Side-chain substitutions in a nanobody against a Clostridium baratii DNA-binding protein

The target is a sigma factor-like helix-turn-helix DNA-binding protein from Clostridium baratii.

Target sequence: MDKDLLKKTEELLKNYNILLAEIKYLDDESELKEKKNLKLKLDIAIDSLEKNDRKVMKLRYLSDKKSTWKEISKEVNLSESCCRQTVKNRALKHICNIIYEKSFKFTS

Starting nanobody, numbered sequentially along the chain: EVQLVESGGGLVQAGGSLRLSCVASGITISSNAMAWYRQPPGNERDWVATIILDITIIADSVKGRFTVSRDNAKNTLYLQMNSLEPEDTATYYCWDYQNKIWGQGTLVTVSS

All structures here are computed, and the effects on binding are estimates that have not been tested by experiment.

The first candidate carries Y97L in the binder's CDR3, and the predicted effect on binding is strongly unfavorable. In the parent sequence, Y97 rests against target L40 and I44 and hydrogen-bonds to target D47, all on one helix. Leucine keeps the hydrophobicity but has neither ring nor hydroxyl, and it yields no reliable model of the complex.

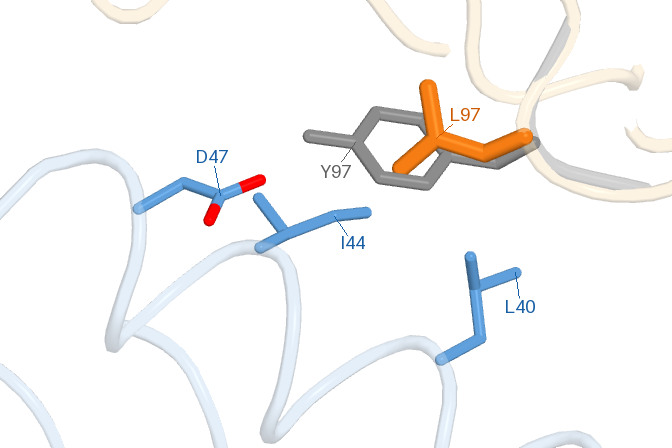
Y97L laid onto the parent's pose near target L40, I44 and D47, with the old side chain gray, the new one orange and target residues blue. Each close-up shows one of several predicted models, with close polar atoms joined by dashes; only those that persist from model to model count as bonds in the text.

The binder bearing I55V+Y97S is predicted to engage the target far less tightly than the parent sequence does. I55, in CDR2, normally lies against target loop residues S103 and F104. Both substitutions shorten a contacting side chain, but no dependable pose emerges and their effects cannot be separated.

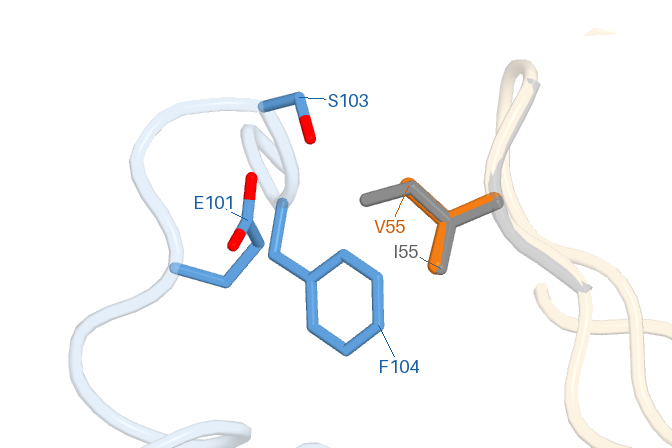
I55V laid onto the parent's pose near target E101, S103 and F104.

In terms of predicted binding, A33S in CDR1 is a step backward. Alanine packs against target L40, whereas serine only grazes target L40, I44 and F106. Although binder I52 gains contact with target I44, a hydroxyl is probably ill suited to these nonpolar surroundings.

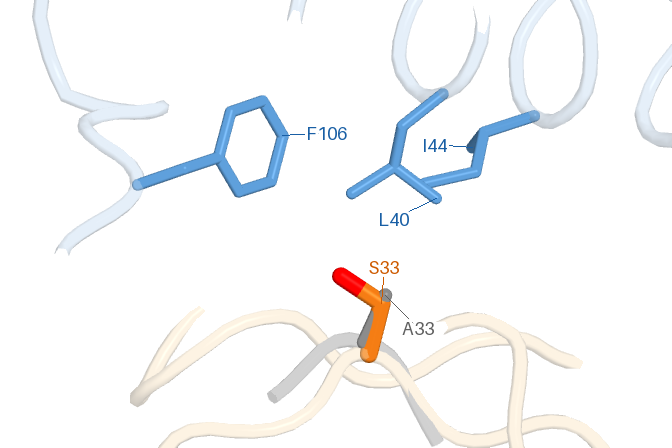
A33S beside target L40, I44 and F106.

Y97A leaves the binder's modeled hold on the target much looser. A methyl group can hardly span target L40, I44 and D47 as tyrosine does, and again the complex cannot be placed with confidence. Together with the leucine result, this suggests that the position needs more than hydrophobicity.

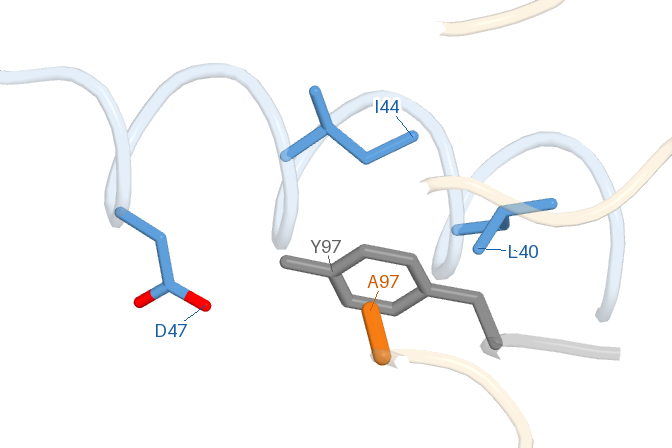
Y97A laid onto the parent's pose near target L40, I44 and D47.

The predicted binding call for I52V+K100Q is a gain. Binder V52 keeps isoleucine's contact with target F104 and adds target F106, while binder Q100 brushes target K39, where lysine had no lasting contact. A better fit among the rings or the removal of a positive charge near K39 could be responsible. This candidate becomes the parent sequence.

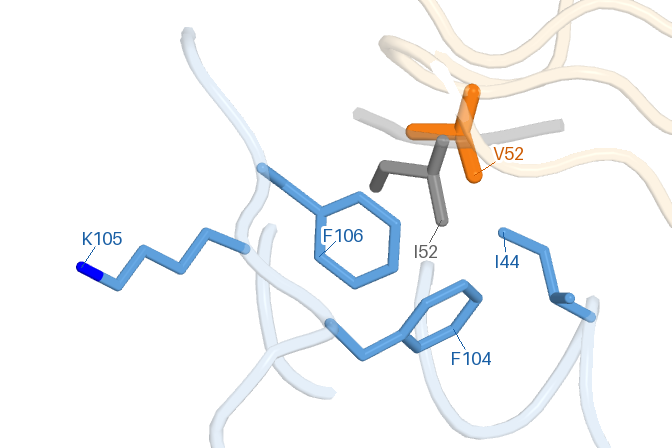
I52V near target I44, F104, K105 and F106.

The next candidate is I55L, and its computed effect on binding is favorable. Leucine retains target F104 and exchanges target S103 for E101. Nearby, binder V52 gains target I44, and binder L53 gains target F104 and F106. Moving the side chain's branch point outward may let the whole CDR2 loop settle more closely. I55L is carried forward.

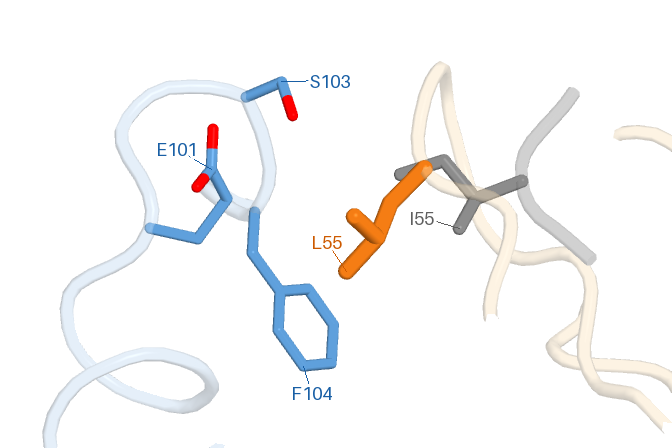
I55L beside target E101, S103 and F104.

With T50Y+L53T, the binder is expected to engage the target less tightly than the parent sequence does. Binder Y50 keeps threonine's contact with target I44 and adds a hydrogen bond to target D47. Binder Y97, however, loses I44 and its own bond to D47, bonding instead to target K39 and D43. Binder T53 merely skims target K105, where leucine covered F104, K105 and F106, and binder V52 loses I44. The new hydrogen bonds apparently do not repay the lost packing.

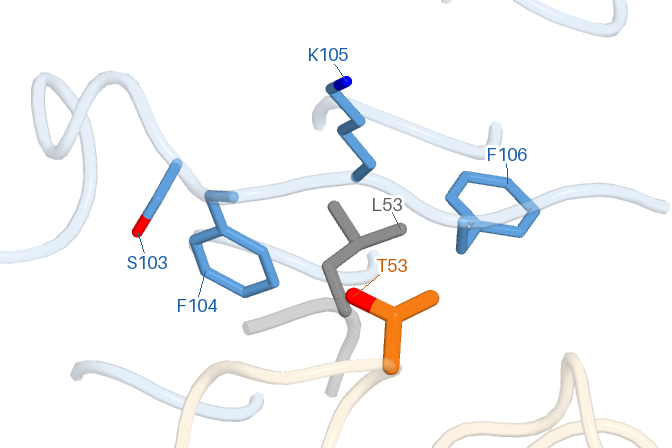
L53T near target S103, F104, K105 and F106.

For modeled binding, L53Y+L55T is a step down from the parent sequence. Binder Y53 trades target F104 for T107, bonding to its backbone, while binder T55 gives up target E101 and bonds to the backbone of target S103. Binder I57 moves from target I98 to F104, and binder V52 loses target I44 and F104. Again, added hydrogen bonds accompany weaker nonpolar packing.

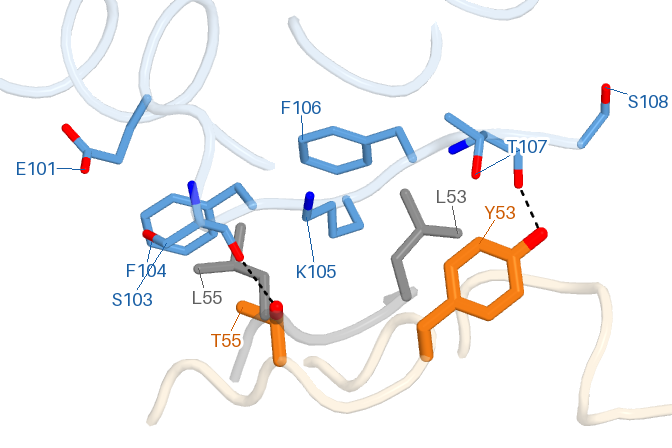
L53Y+L55T beside target E101 and the stretch from S103 to S108.

L53H+I57T leaves the predicted hold far looser. Binder H53 replaces leucine's packing with a hydrogen bond to the backbone of target K105. Binder T57 just reaches target S48, whereas isoleucine lay against target I98. Binder V52 and L55 also lose target I44 and E101, respectively. Both substitutions put polar groups where hydrocarbon seems to serve better.

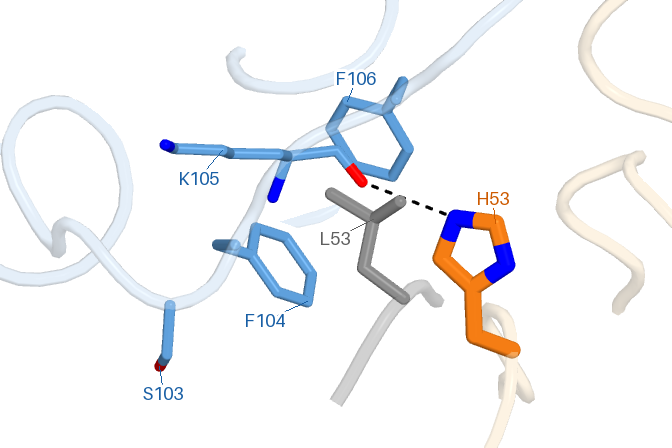
L53H near target S103, F104, K105 and F106.

The computed call for A33S+V52W+D54H+Y97I is a large loss. No trustworthy pose is found, so contacts cannot explain it. Tryptophan may be too bulky for valine's place between target I44 and F104, but the candidate also removes the ring at binder position 97 and repeats the unfavorable A33S.

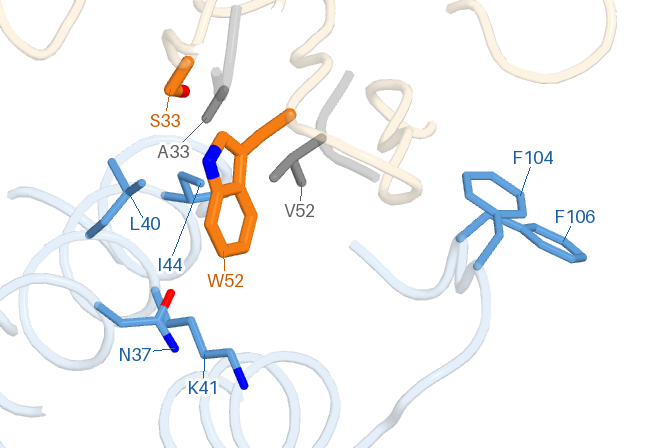
V52W and A33S near target L40, I44, F104 and F106.

Next comes V52I+L53F+D54L+L55H, with an unfavorable predicted effect. Binder I52 adds target F106, but binder F53 leaves both target phenylalanines to lie along K105, T107 and S108. Binder L54 loses aspartate's faint contact with target S103, and binder H55 exchanges target E101 for a backbone bond to S103. Binder A33 and I57 lose target L40 and I98, respectively. Like tyrosine, phenylalanine at 53 seems to slide toward the target's tail.

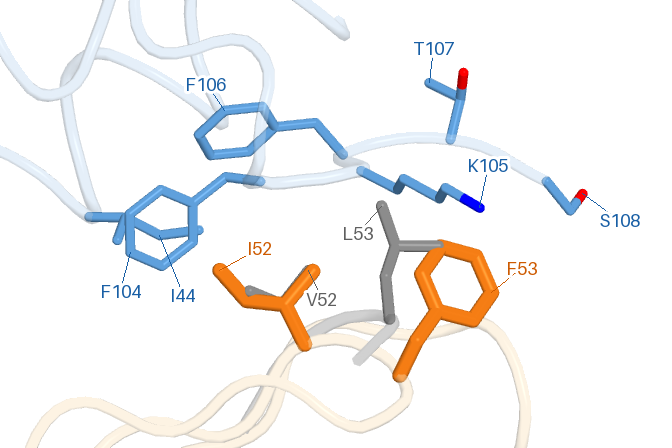
L53F and V52I near target I44 and F104 through S108, with the parent laid onto the new pose.

The binder bearing L53N+L55Y+I57L+Y97T is modeled as binding far less tightly than the parent sequence. Binder Y55 and L57 preserve their predecessors' contacts, with Y55 adding target S103, but binder N53 offers only a backbone bond to target K105. Binder T97 scarcely reaches target L40, where tyrosine covered L40, D43, I44 and D47. Binder A33 and V52 also lose contacts with that helix, so both halves of the interface appear weakened.

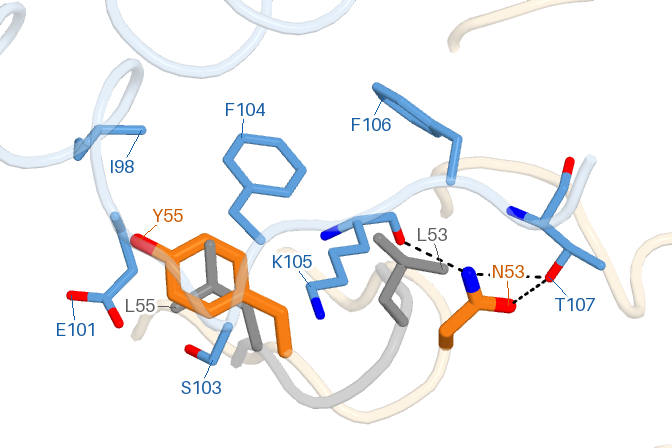
L55Y and L53N near target I98, E101 and S103 through T107.

In predicted binding, A33I+L53M is a long step backward. Binder I33 extends alanine's contact to target I44 and F106, yet binder V52 loses I44 and binder Y97 loses target L40, which suggests crowding. Binder M53 leaves the target phenylalanines and only brushes K105 and T107. Either substitution could account for the loss.

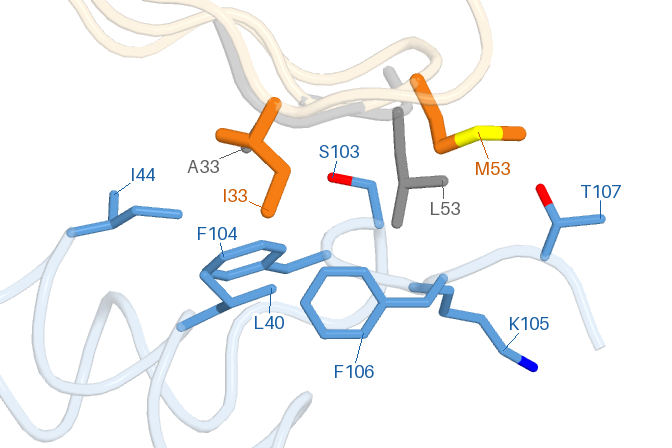
A33I+L53M near target L40, I44 and S103 through T107.

L53I+D54L+L55F+Y97I makes the expected hold much looser. Binder F55 adds target I98 and S103, but binder I53 packs only against target T107, L54 finds no steady partner and V52 loses target I44. Binder I97 keeps target L40 and I44 while losing D43 and D47. Side-chain shape evidently matters at 53 and 97, although neither is tested alone here.

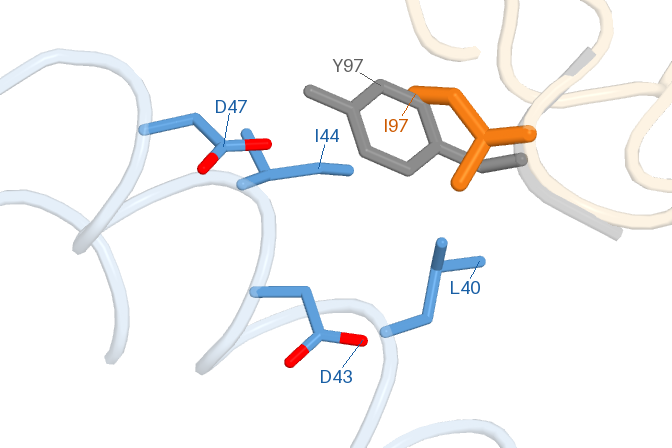
Y97I beside target L40, D43, I44 and D47.

The modeled binding call for I29V+A33G+Y97F+Q98N is a gain. Binder F97 covers the same four target residues as tyrosine without the hydrogen bond to D47, suggesting that the ring matters more than the hydroxyl. Binder G33 lightly touches target L40 and I44, N98 sits more firmly against L40 than glutamine did, and position 29 stays out of contact. Binder framework residue D46 gains target K51. No single substitution can be credited, and all four enter the parent sequence.

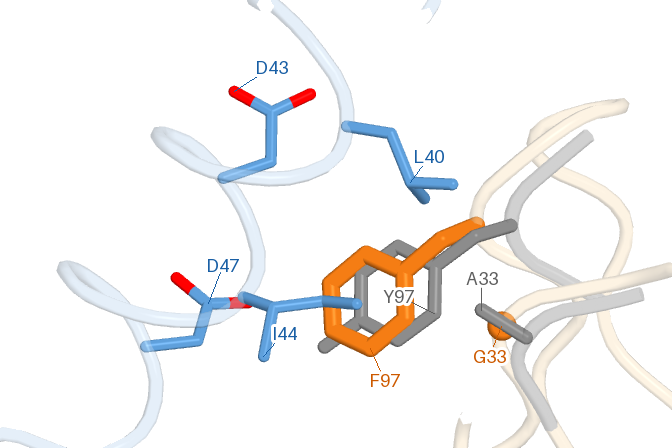
Y97F and A33G beside target L40, D43, I44 and D47.

The following candidate is L55D, whose predicted effect is strongly unfavorable. Aspartate still meets target F104 but loses target E101, plausibly because the two negative charges repel. Binder Y37 gains packing against target D47, but binder V52 loses target I44 and L53 loses target F106, undoing contacts that arrived with I55L.

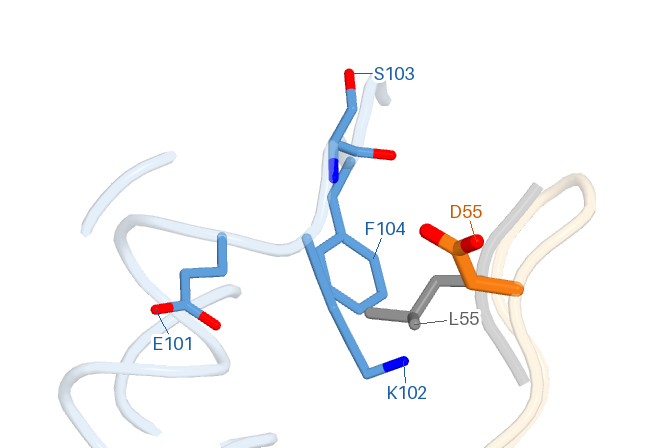
L55D near target E101, K102, S103 and F104.

With G33A+L53G+D54E+T56I, the binder is predicted to engage the target less tightly than the parent sequence does. Glycine at 53 gives up all of leucine's contacts, a likely contributor, while binder positions 33, 54 and 56 remain marginal or out of contact. Binder V52 trades target I44 for F106, and binder L55 and D46 lose target E101 and K51, respectively. The parent sequence is retained.

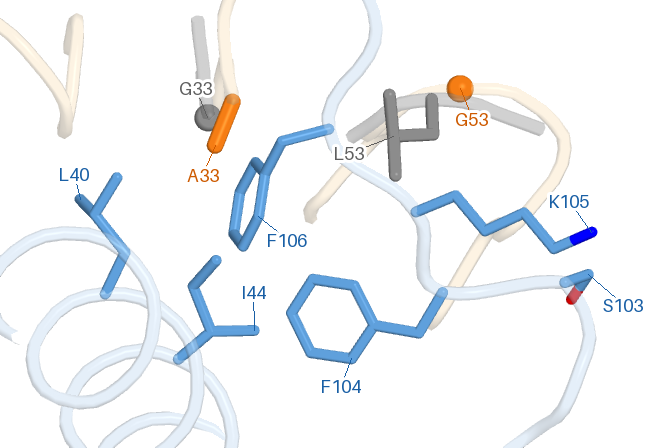
L53G and G33A near target L40, I44 and S103 through F106.

The best design overall carries I29V+A33G+I52V+I55L+Y97F+Q98N+K100Q. It is predicted to bind far better than the starting nanobody, with a confidently modeled interface.

Final sequence: EVQLVESGGGLVQAGGSLRLSCVASGITVSSNGMAWYRQPPGNERDWVATIVLDLTIIADSVKGRFTVSRDNAKNTLYLQMNSLEPEDTATYYCWDFNNQIWGQGTLVTVSS

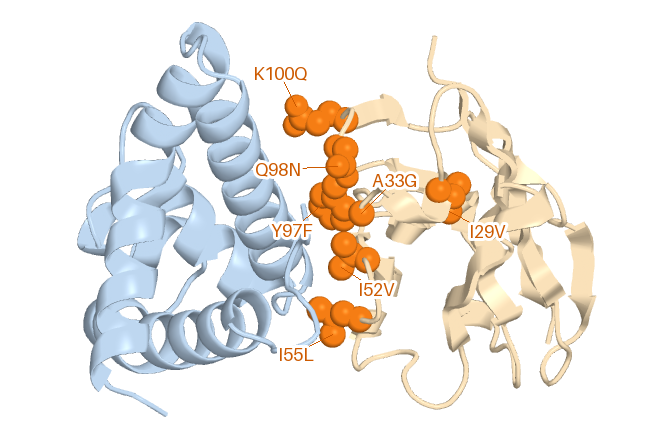
The final complex, with the target pale blue, the binder pale orange and side chains that differ from the start as orange spheres.

Against this target, the predictions favor an aromatic ring at binder position 97, lying across target L40, D43, I44 and D47, with N98 beside L40 and a very small, hydroxyl-free residue at 33. In CDR2 they favor moderately sized aliphatic side chains: V52 between target I44 and F104, L53 along target F104 to F106, L55 against target E101 and F104, and I57 against target S48 and I98. Binder T50 also covers target I44. The framework, never varied, completes the site: Y37 hydrogen-bonds to target D47, W47 rests on target D47 and S48, and D46 forms salt bridges with target K51 and R54.

The predictions disfavor a nonaromatic residue at 97, serine at 33 and aspartate at 55. Less certainly, because these changes come only in combinations, they disfavor bulk at 33 or 52, replacing L53, and trading CDR2's nonpolar packing for hydrogen bonds to the target's backbone.